The target is an acylphosphatase from Balneolaceae.

Target sequence: MAVQIKHYRITGRVQGVGFRYFTTKKAEALNLNGWVKNMPDGSVEVMLSGEGESIEEMLKHLREGPRSARVDKIIEISTTDKPEKFDDFSVRR

Starting binder sequence: SLKEIIELLENNKISKKSIDKSYKIVDKYFKKYPDPELIELLEDILDKLEWVIDPELRKEFQKFAKKRYGITPEEEAKILIEKLKKLVEKIEKQ

The two are predicted to dock like this:
């Protein structure tokens, strides 16, 4: 099984609405590693590492978001080098 | 206790190190009985503190937050700490 690594920027009303907790719980349920981080520009960035099918399922959850969120866009961030390996899913600060 | 965060941030210079320590105190406090809503509220304030004390991050944060440009980083940090203090007091009185 090939591990994929994908990096996304999520815009909308996504900070202060439980998005990081929502993301962490979904990633754990899907056996995805990586991180989620609030950004000063109001967006949330998510790094996902794992099986491609799990990442696609995760994207469906991220587009929905928690009840209090409004997800406007999910933008894939191009990553040419992926040397970092992940062994958990964490909130990055 | 969460009051340790207030002591740390009021009695020392606010830095990435003291803010990282504050995140750890939140994690420890909620480890046995997690409360995602309260964790989110506390960490949202800590995030903003970190952004306020770093000049490059503060520029980006001010653009998004549409904050008044006449307030200093120190004044903004004090406002955030007072907000954090009130939240901690509410949490620990319950």
């Amino acid at each position: 099984m090939a591990v994929q690594i994908k990096h996304y920027r999520i815009t909308g009303r996504v900070q202060g609405v439980g998005f990081r907790y929502f993301t962490t719980k979904k990633a754990e349920a899907l056996n995805l590693n990586g991180w989620v981080k609030n950004m000063p520009d109001g967006s949330v960035e998510v790094m996902l590492s794992g099986e491609g099918e799990s990442i696609e399922e995760m994207l469906k959850h991220l587009r929905e978001g928690p009840r209090s969120a409004r997800v406007d866009k999910i933008i894939e961030i191009s990553t040419t080098d992926k040397p970092e390996k992940f062994d958990d899913f964490s909130v990055r600060r | 206790s969460l009051k340790e965060i207030i002591e740390l941030l009021e009695n020392n210079k606010i830095s990435k190190k003291s803010i990282d320590k504050s995140y750890k105190i939140v994690d420890k406090y909620f480890k046995k009985y997690p409360d995602p809503e309260l964790i989110e509220l506390l960490e949202d304030i800590l995030d903003k503190l970190e952004w306020v004390i770093d000049p490059e991050l503060r520029k980006e944060f001010q653009k998004f937050a549409k904050k008044r440009y006449g307030i200093t980083p120190e004044e903004e940090a004090k406002i955030l700490i007072e907000k954090l203090k009130k939240l901690v007091e509410k949490i620990e009185k319950q």

All structures and binding effects described here come from computation, and none has been measured.

Carrying E60K and F64Y, the binder is predicted to bind more strongly than the starting design. In the binder's fourth helix, K60 still rests against target P40 but no longer holds a negative charge near target D41, while Y64 keeps the phenylalanine's contacts with target D41 and G42. Relieved repulsion is a plausible cause, though neither substitution is tested alone. This mutant becomes the baseline.

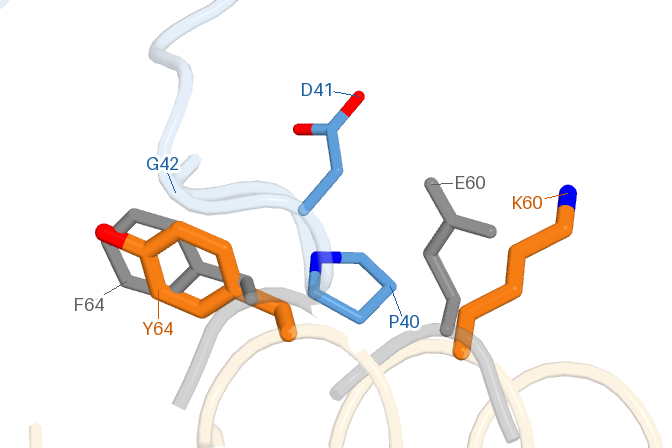
E60K and F64Y beside target P40, D41 and G42, with old side chains in gray, new ones in orange and target residues in blue. Each close-up shows one of several predicted models, with close polar atoms joined by dashes; the text goes by what most predictions agree on, which may be fewer bonds.

If K16Q and E40V are made together, predicted binding falls sharply. The mutant cannot be placed reliably on the target. Glutamine removes a positive charge near target R92, but valine cannot reproduce the hydrogen bond from binder E40 to the target's G16 backbone or its salt bridge with target R20, probably the greater loss.

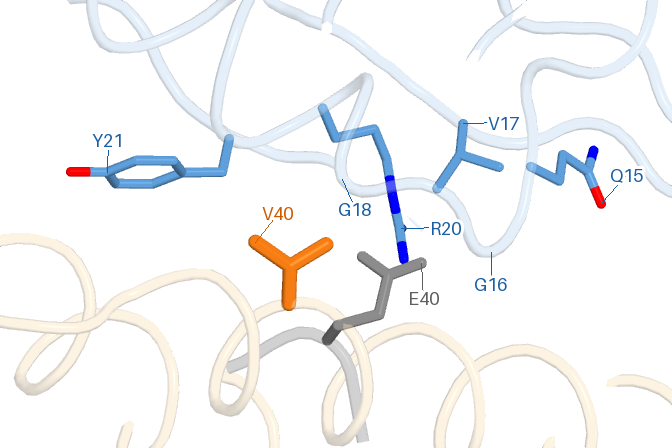
E40V with target Q15 to G18, R20 and Y21.

Relative to the baseline, E40D lowers predicted affinity. The shorter acid, in the binder's third helix, keeps the salt bridge with target R20 but bonds to the backbone of target G18 instead of G16. The binder shifts, and its P34 leaves target Y21. Preserving the charge is apparently not enough in this setting.

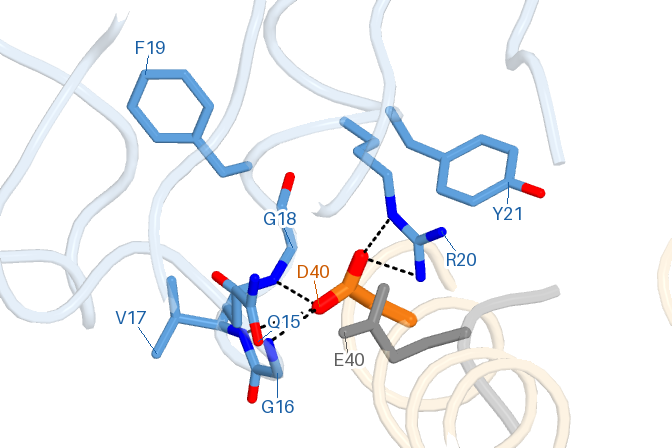
E40D with the target segment from Q15 to Y21.

The next substitution, E76Y, probably gives a much worse binder. Neither side chain at this fifth-helix position makes lasting contact with the target. The binder does shift, its Y23 moving from target V91 and R92 to R93, but the contacts do not explain why.

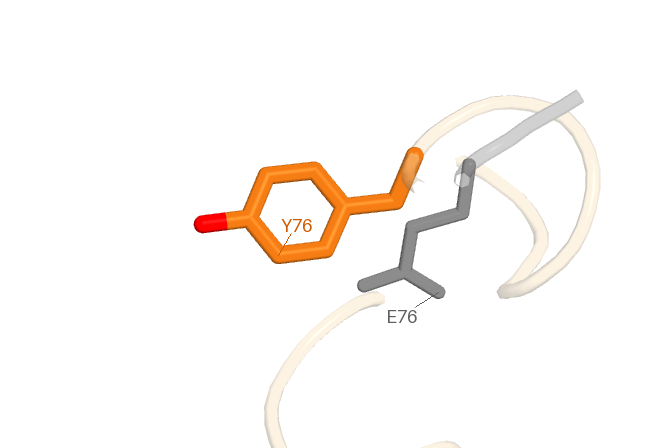
E76Y, with the old binder superimposed on the new pose and no target residue close enough to draw.

With K60E and Y64K, the binder forms a weaker predicted interaction than the baseline does. E60 brings back the negative charge near target D41, and K64 only grazes the P40 to G42 turn, where the tyrosine ring lay against the target. Renewed repulsion, lost packing or both may be responsible.

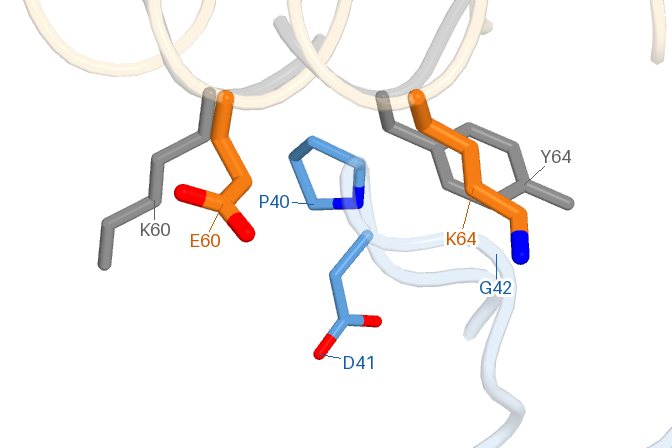
Y64K and K60E beside target P40, D41 and G42.

If Y23L, D47L and W51F are introduced, computed binding drops steeply. No dependable binding arrangement emerges. In the baseline, binder Y23 lies against target V91 and R92, D47 bonds to target R20 and N38, and W51 covers target N38 to P40. The mutant shrinks both aromatic residues and removes the acid, so no single loss can be blamed.

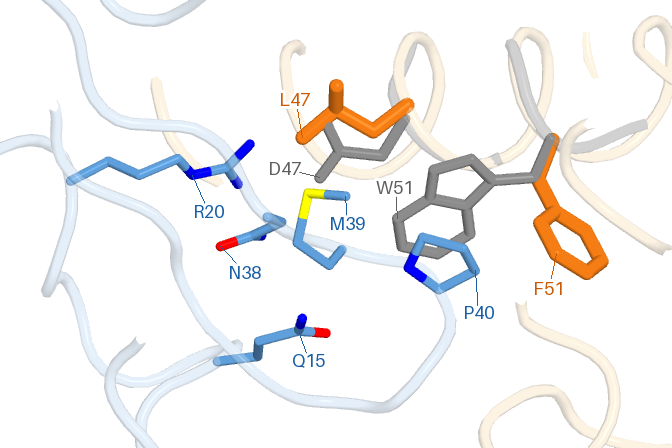
W51F and D47L, overlaid on the baseline pose, with target Q15, R20 and N38 to P40.

Against the baseline, D20N, E40K and K60R greatly reduce predicted affinity. Binder N20 keeps a hydrogen bond to target R92 in place of a salt bridge, and R60 trades target P40 for a salt bridge with target E45. Binder K40 has no lasting contact, as might be expected of a positive charge where an acid paired with target R20.

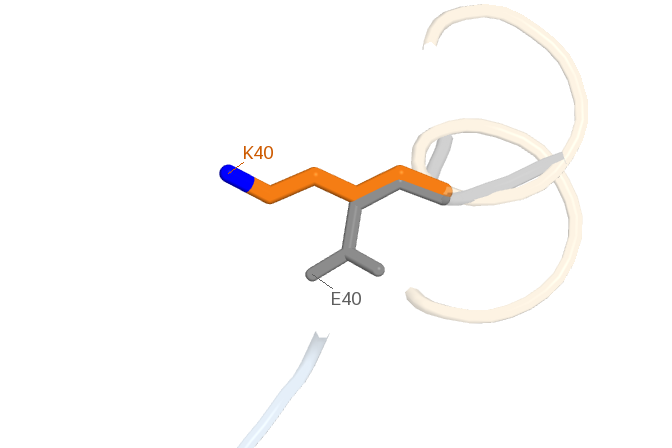
E40K, with the old binder superimposed on the new pose and no target residue within drawing range.

Combining E40Y with F61E probably makes a far poorer binder. Its position on the target is uncertain. Binder F61 only brushed target P40, whereas E40 engaged target G16 and R20, so replacing that acid with a bulky neutral ring is the likelier cause.

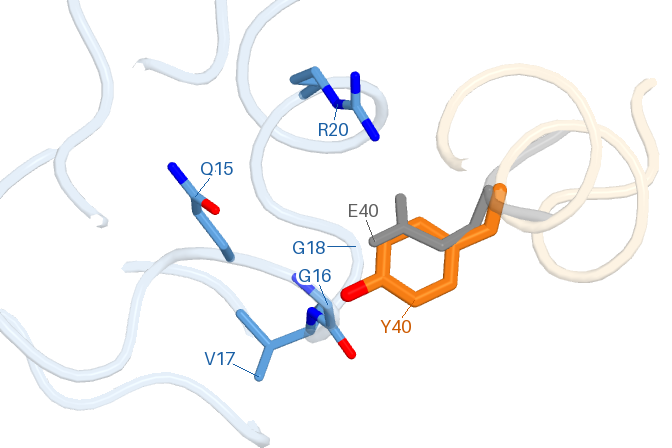
E40Y, overlaid on the baseline pose, with target Q15 to G18 and R20.

Carrying D44T, L57V and F61Y, the binder is expected to hold the target less tightly than the baseline does. Binder V57 still meets target P40, while T44 and Y61 are as marginal as their predecessors. Elsewhere, the salt bridge from binder E43 to target R20 disappears. Less charge near that arginine or less bulk against the proline could contribute.

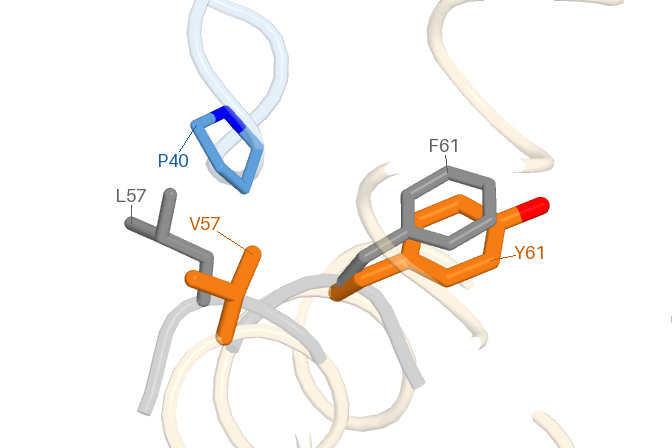
L57V and F61Y beside target P40.

If E50R is made, predicted binding goes down. Binder E50, in the third helix, forms salt bridges with target K37 and R92. Arginine loses both and merely skims target R93 as the binder shifts, which suggests that this basic patch prefers an acidic partner.

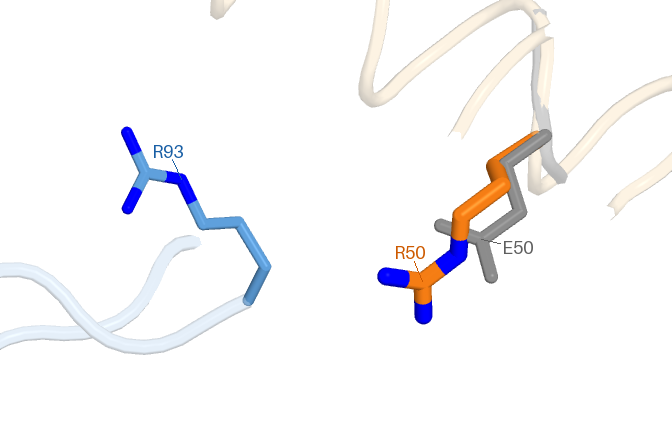
E50R near target R93, with the old binder superimposed on the new pose.

Compared with the baseline, E43D and W51Y lower modelled affinity substantially. Although both substitutions are conservative, no reliable complex results. Aspartate may be too short for the contacts of binder E43 with target R20 and V91, and tyrosine may cover target N38 to P40 less fully than tryptophan.

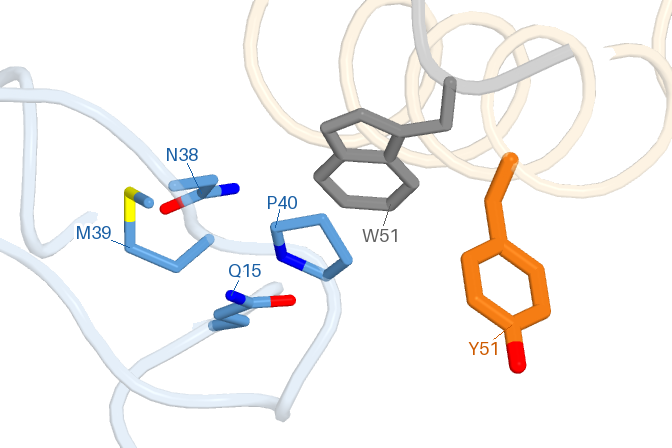
W51Y with target Q15, N38, M39 and P40.

The mutant with E40H, E43L and D47N is probably a much weaker binder. It has no well-defined placement on the target. Each replaced acid formed a salt bridge with target R20, so the result is consistent with that arginine needing negative charge along the binder's third helix.

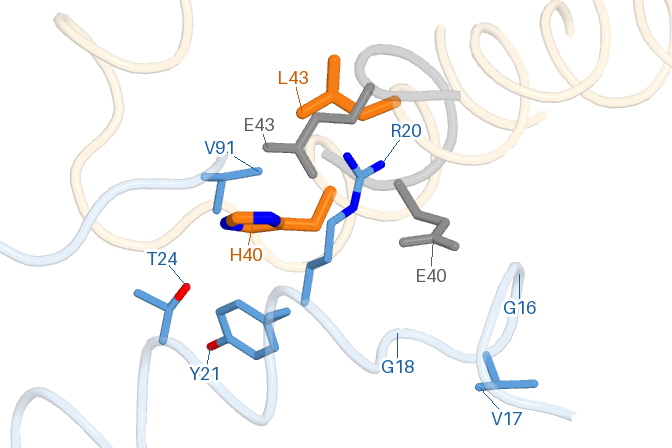
E40H and E43L with target G16 to G18, R20, Y21, T24 and V91.

With P36G, E40D and A65L, the binder forms a far stronger predicted interaction than the baseline does. Binder G36 largely gives up the proline's contact with target Y21, and L65, like the alanine before it, makes no lasting contact. The binder shifts, and D40 now hydrogen bonds to the backbone of target F19, R20 and Y21 while keeping the R20 salt bridge. Binder D44 takes over the bond to target G16.

These F19 to Y21 residues begin a helix, where exposed backbone NH groups suit a carboxylate. Since E40D alone was unfavorable, the gain seems to depend on one or both accompanying substitutions; removing the proline may let the aspartate settle closer. This mutant becomes the baseline.

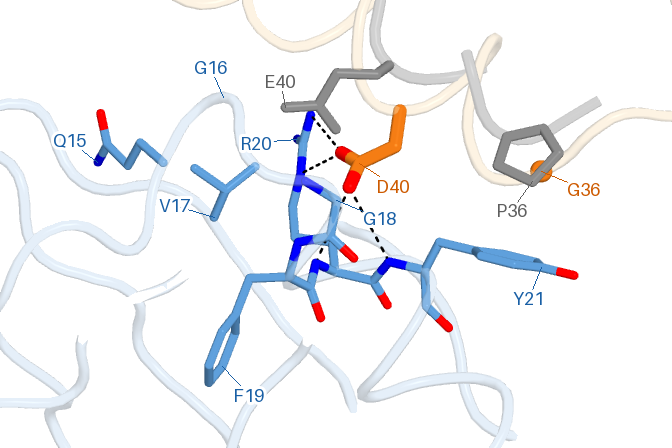
E40D and P36G with the target segment from Q15 to Y21.

If E43L, L57E and F61I are made in this baseline, expected binding declines sharply. The binder adopts a different orientation, with L43 against target Y21 and I61 still on target P40. E57 leaves that proline and only grazes target R20, N38 and R93. Losing the leucine's nonpolar contact may contribute, though its effect is not isolated.

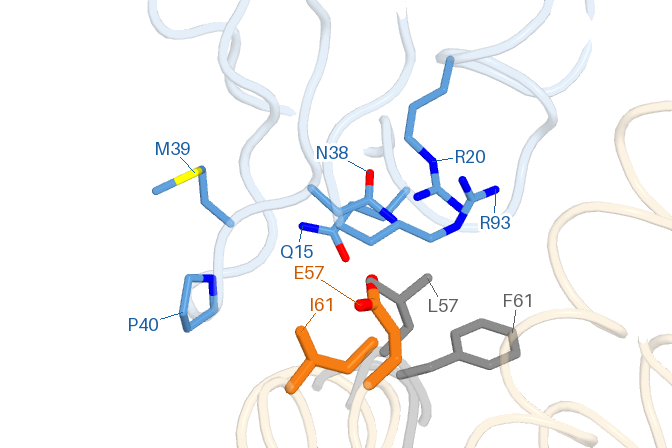
F61I and L57E with target Q15, R20, N38 to P40 and R93, the old binder superimposed on the new pose.

Relative to the baseline, D27E raises predicted affinity. Neither acid at this second-helix position contacts the target consistently, so the contacts offer no explanation. Glutamate's greater tendency to form helices is one possibility. The substitution is carried into the baseline.

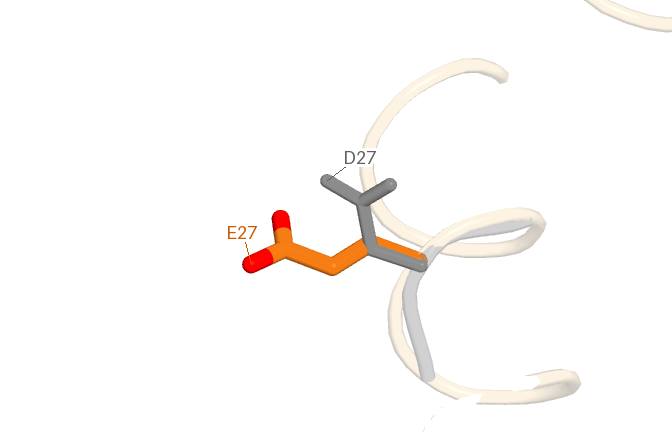
D27E, with no target residue close enough to draw.

Introducing D40W probably yields a much worse binder. Tryptophan lies against target Y21 and V91 but forfeits the aspartate's backbone hydrogen bonds and its salt bridge with target R20. Binder D44 picks up a bridge to that arginine, yet neither this nor the ring's packing appears to replace a small acid at the start of the target helix.

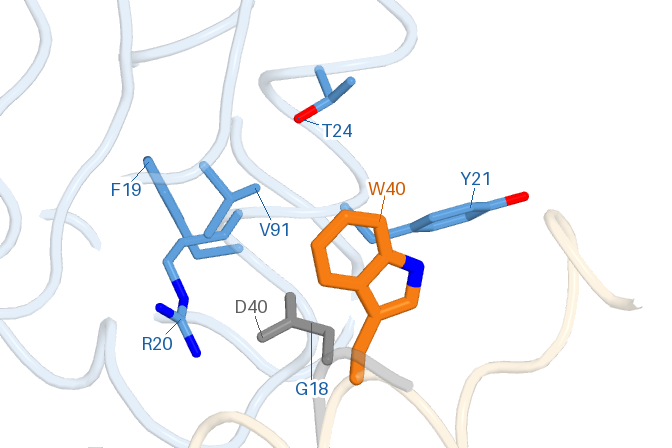
D40W with target G18 to Y21, T24 and V91.

Carrying D47S, the binder is predicted to bind far more weakly than the baseline. Serine, short and neutral, keeps neither the salt bridge with target R20 nor the hydrogen bond to target N38. Binder D40 also loses target Y21, and D44 its bond to target G16, suggesting that D47 helps hold the third helix in place.

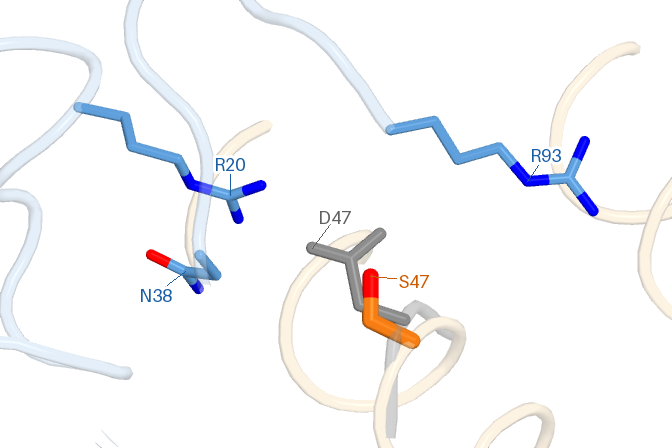
D47S with target R20, N38 and R93.

If D20K and Y23H are made, computed binding decreases. Binder H23 still rests against target R93, but K20 loses the aspartate's salt bridge to it. Binder E43 replaces E50 as a partner for that arginine, and D47 loses its bond to target N38. The charge reversal is a plausible cause, although the smaller ring may also matter.

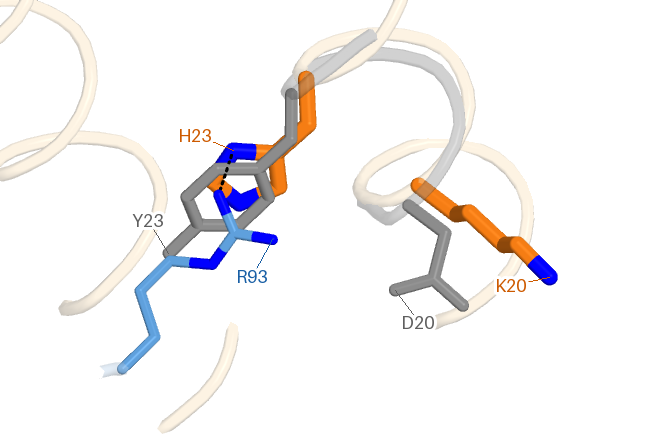
Y23H and D20K beside target R93.

Against the baseline, D20R, D40Q and D44W greatly lower predicted affinity. Binder R20 loses the salt bridge to target R93, and Q40 retains only contact with target Y21. W44 touches target Q15 and G16 and bonds to Q15, but gives up the bonds to the G16 backbone and N38. These new contacts seem a poor exchange for the acids.

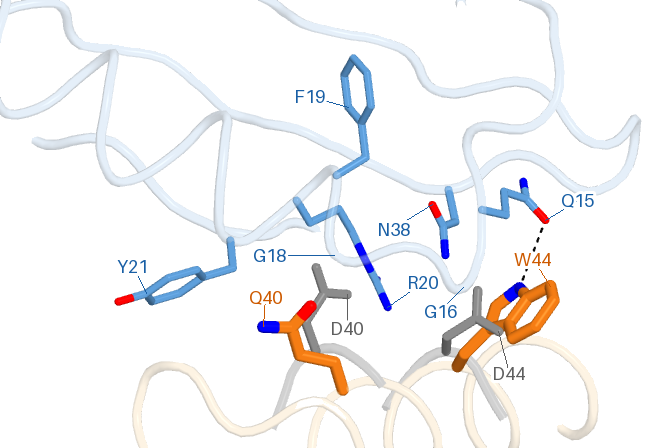
D40Q and D44W with target Q15, G16, G18 to Y21 and N38.

The best design overall carries D27E, P36G, E40D, E60K, F64Y and A65L. It is predicted to bind far better than the starting design, with a confidently modelled interface.

Final binder sequence: SLKEIIELLENNKISKKSIDKSYKIVEKYFKKYPDGELIDLLEDILDKLEWVIDPELRKKFQKYLKKRYGITPEEEAKILIEKLKKLVEKIEKQ

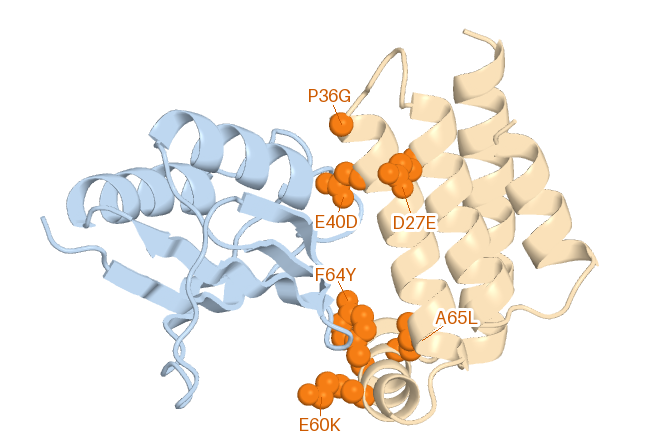
The final complex, with the target in pale blue, the binder in pale orange and side chains that differ from the start as orange spheres.

The predictions favor a binder that presents a row of acids to the target's Q15 to Y21 segment and nearby N38. Binder D40 meets the backbone at the start of the target helix, D47 joins target R20 and N38, and D44 bonds to target G16 and N38. Single substitutions support positions 40 and 47 most directly, although aspartate at 40 is favored over glutamate only in the company of G36 and L65. Toward the target's basic C-terminus, the predictions favor acids at binder positions 20 and 50, with Y23 against target R93.

At the target's N38 to G42 turn, the favored arrangement is aromatic or nonpolar packing from binder W51, L57, F61 and Y64, with lysine rather than glutamate at 60, though this evidence comes from combined substitutions. The predictions argue against neutralizing or reversing the acids that face the target's arginines, placing a bulky ring at binder position 40, or shrinking W51. Positions without target contacts also need care, since substitutions at binder 27 and 76 move predicted binding in opposite directions.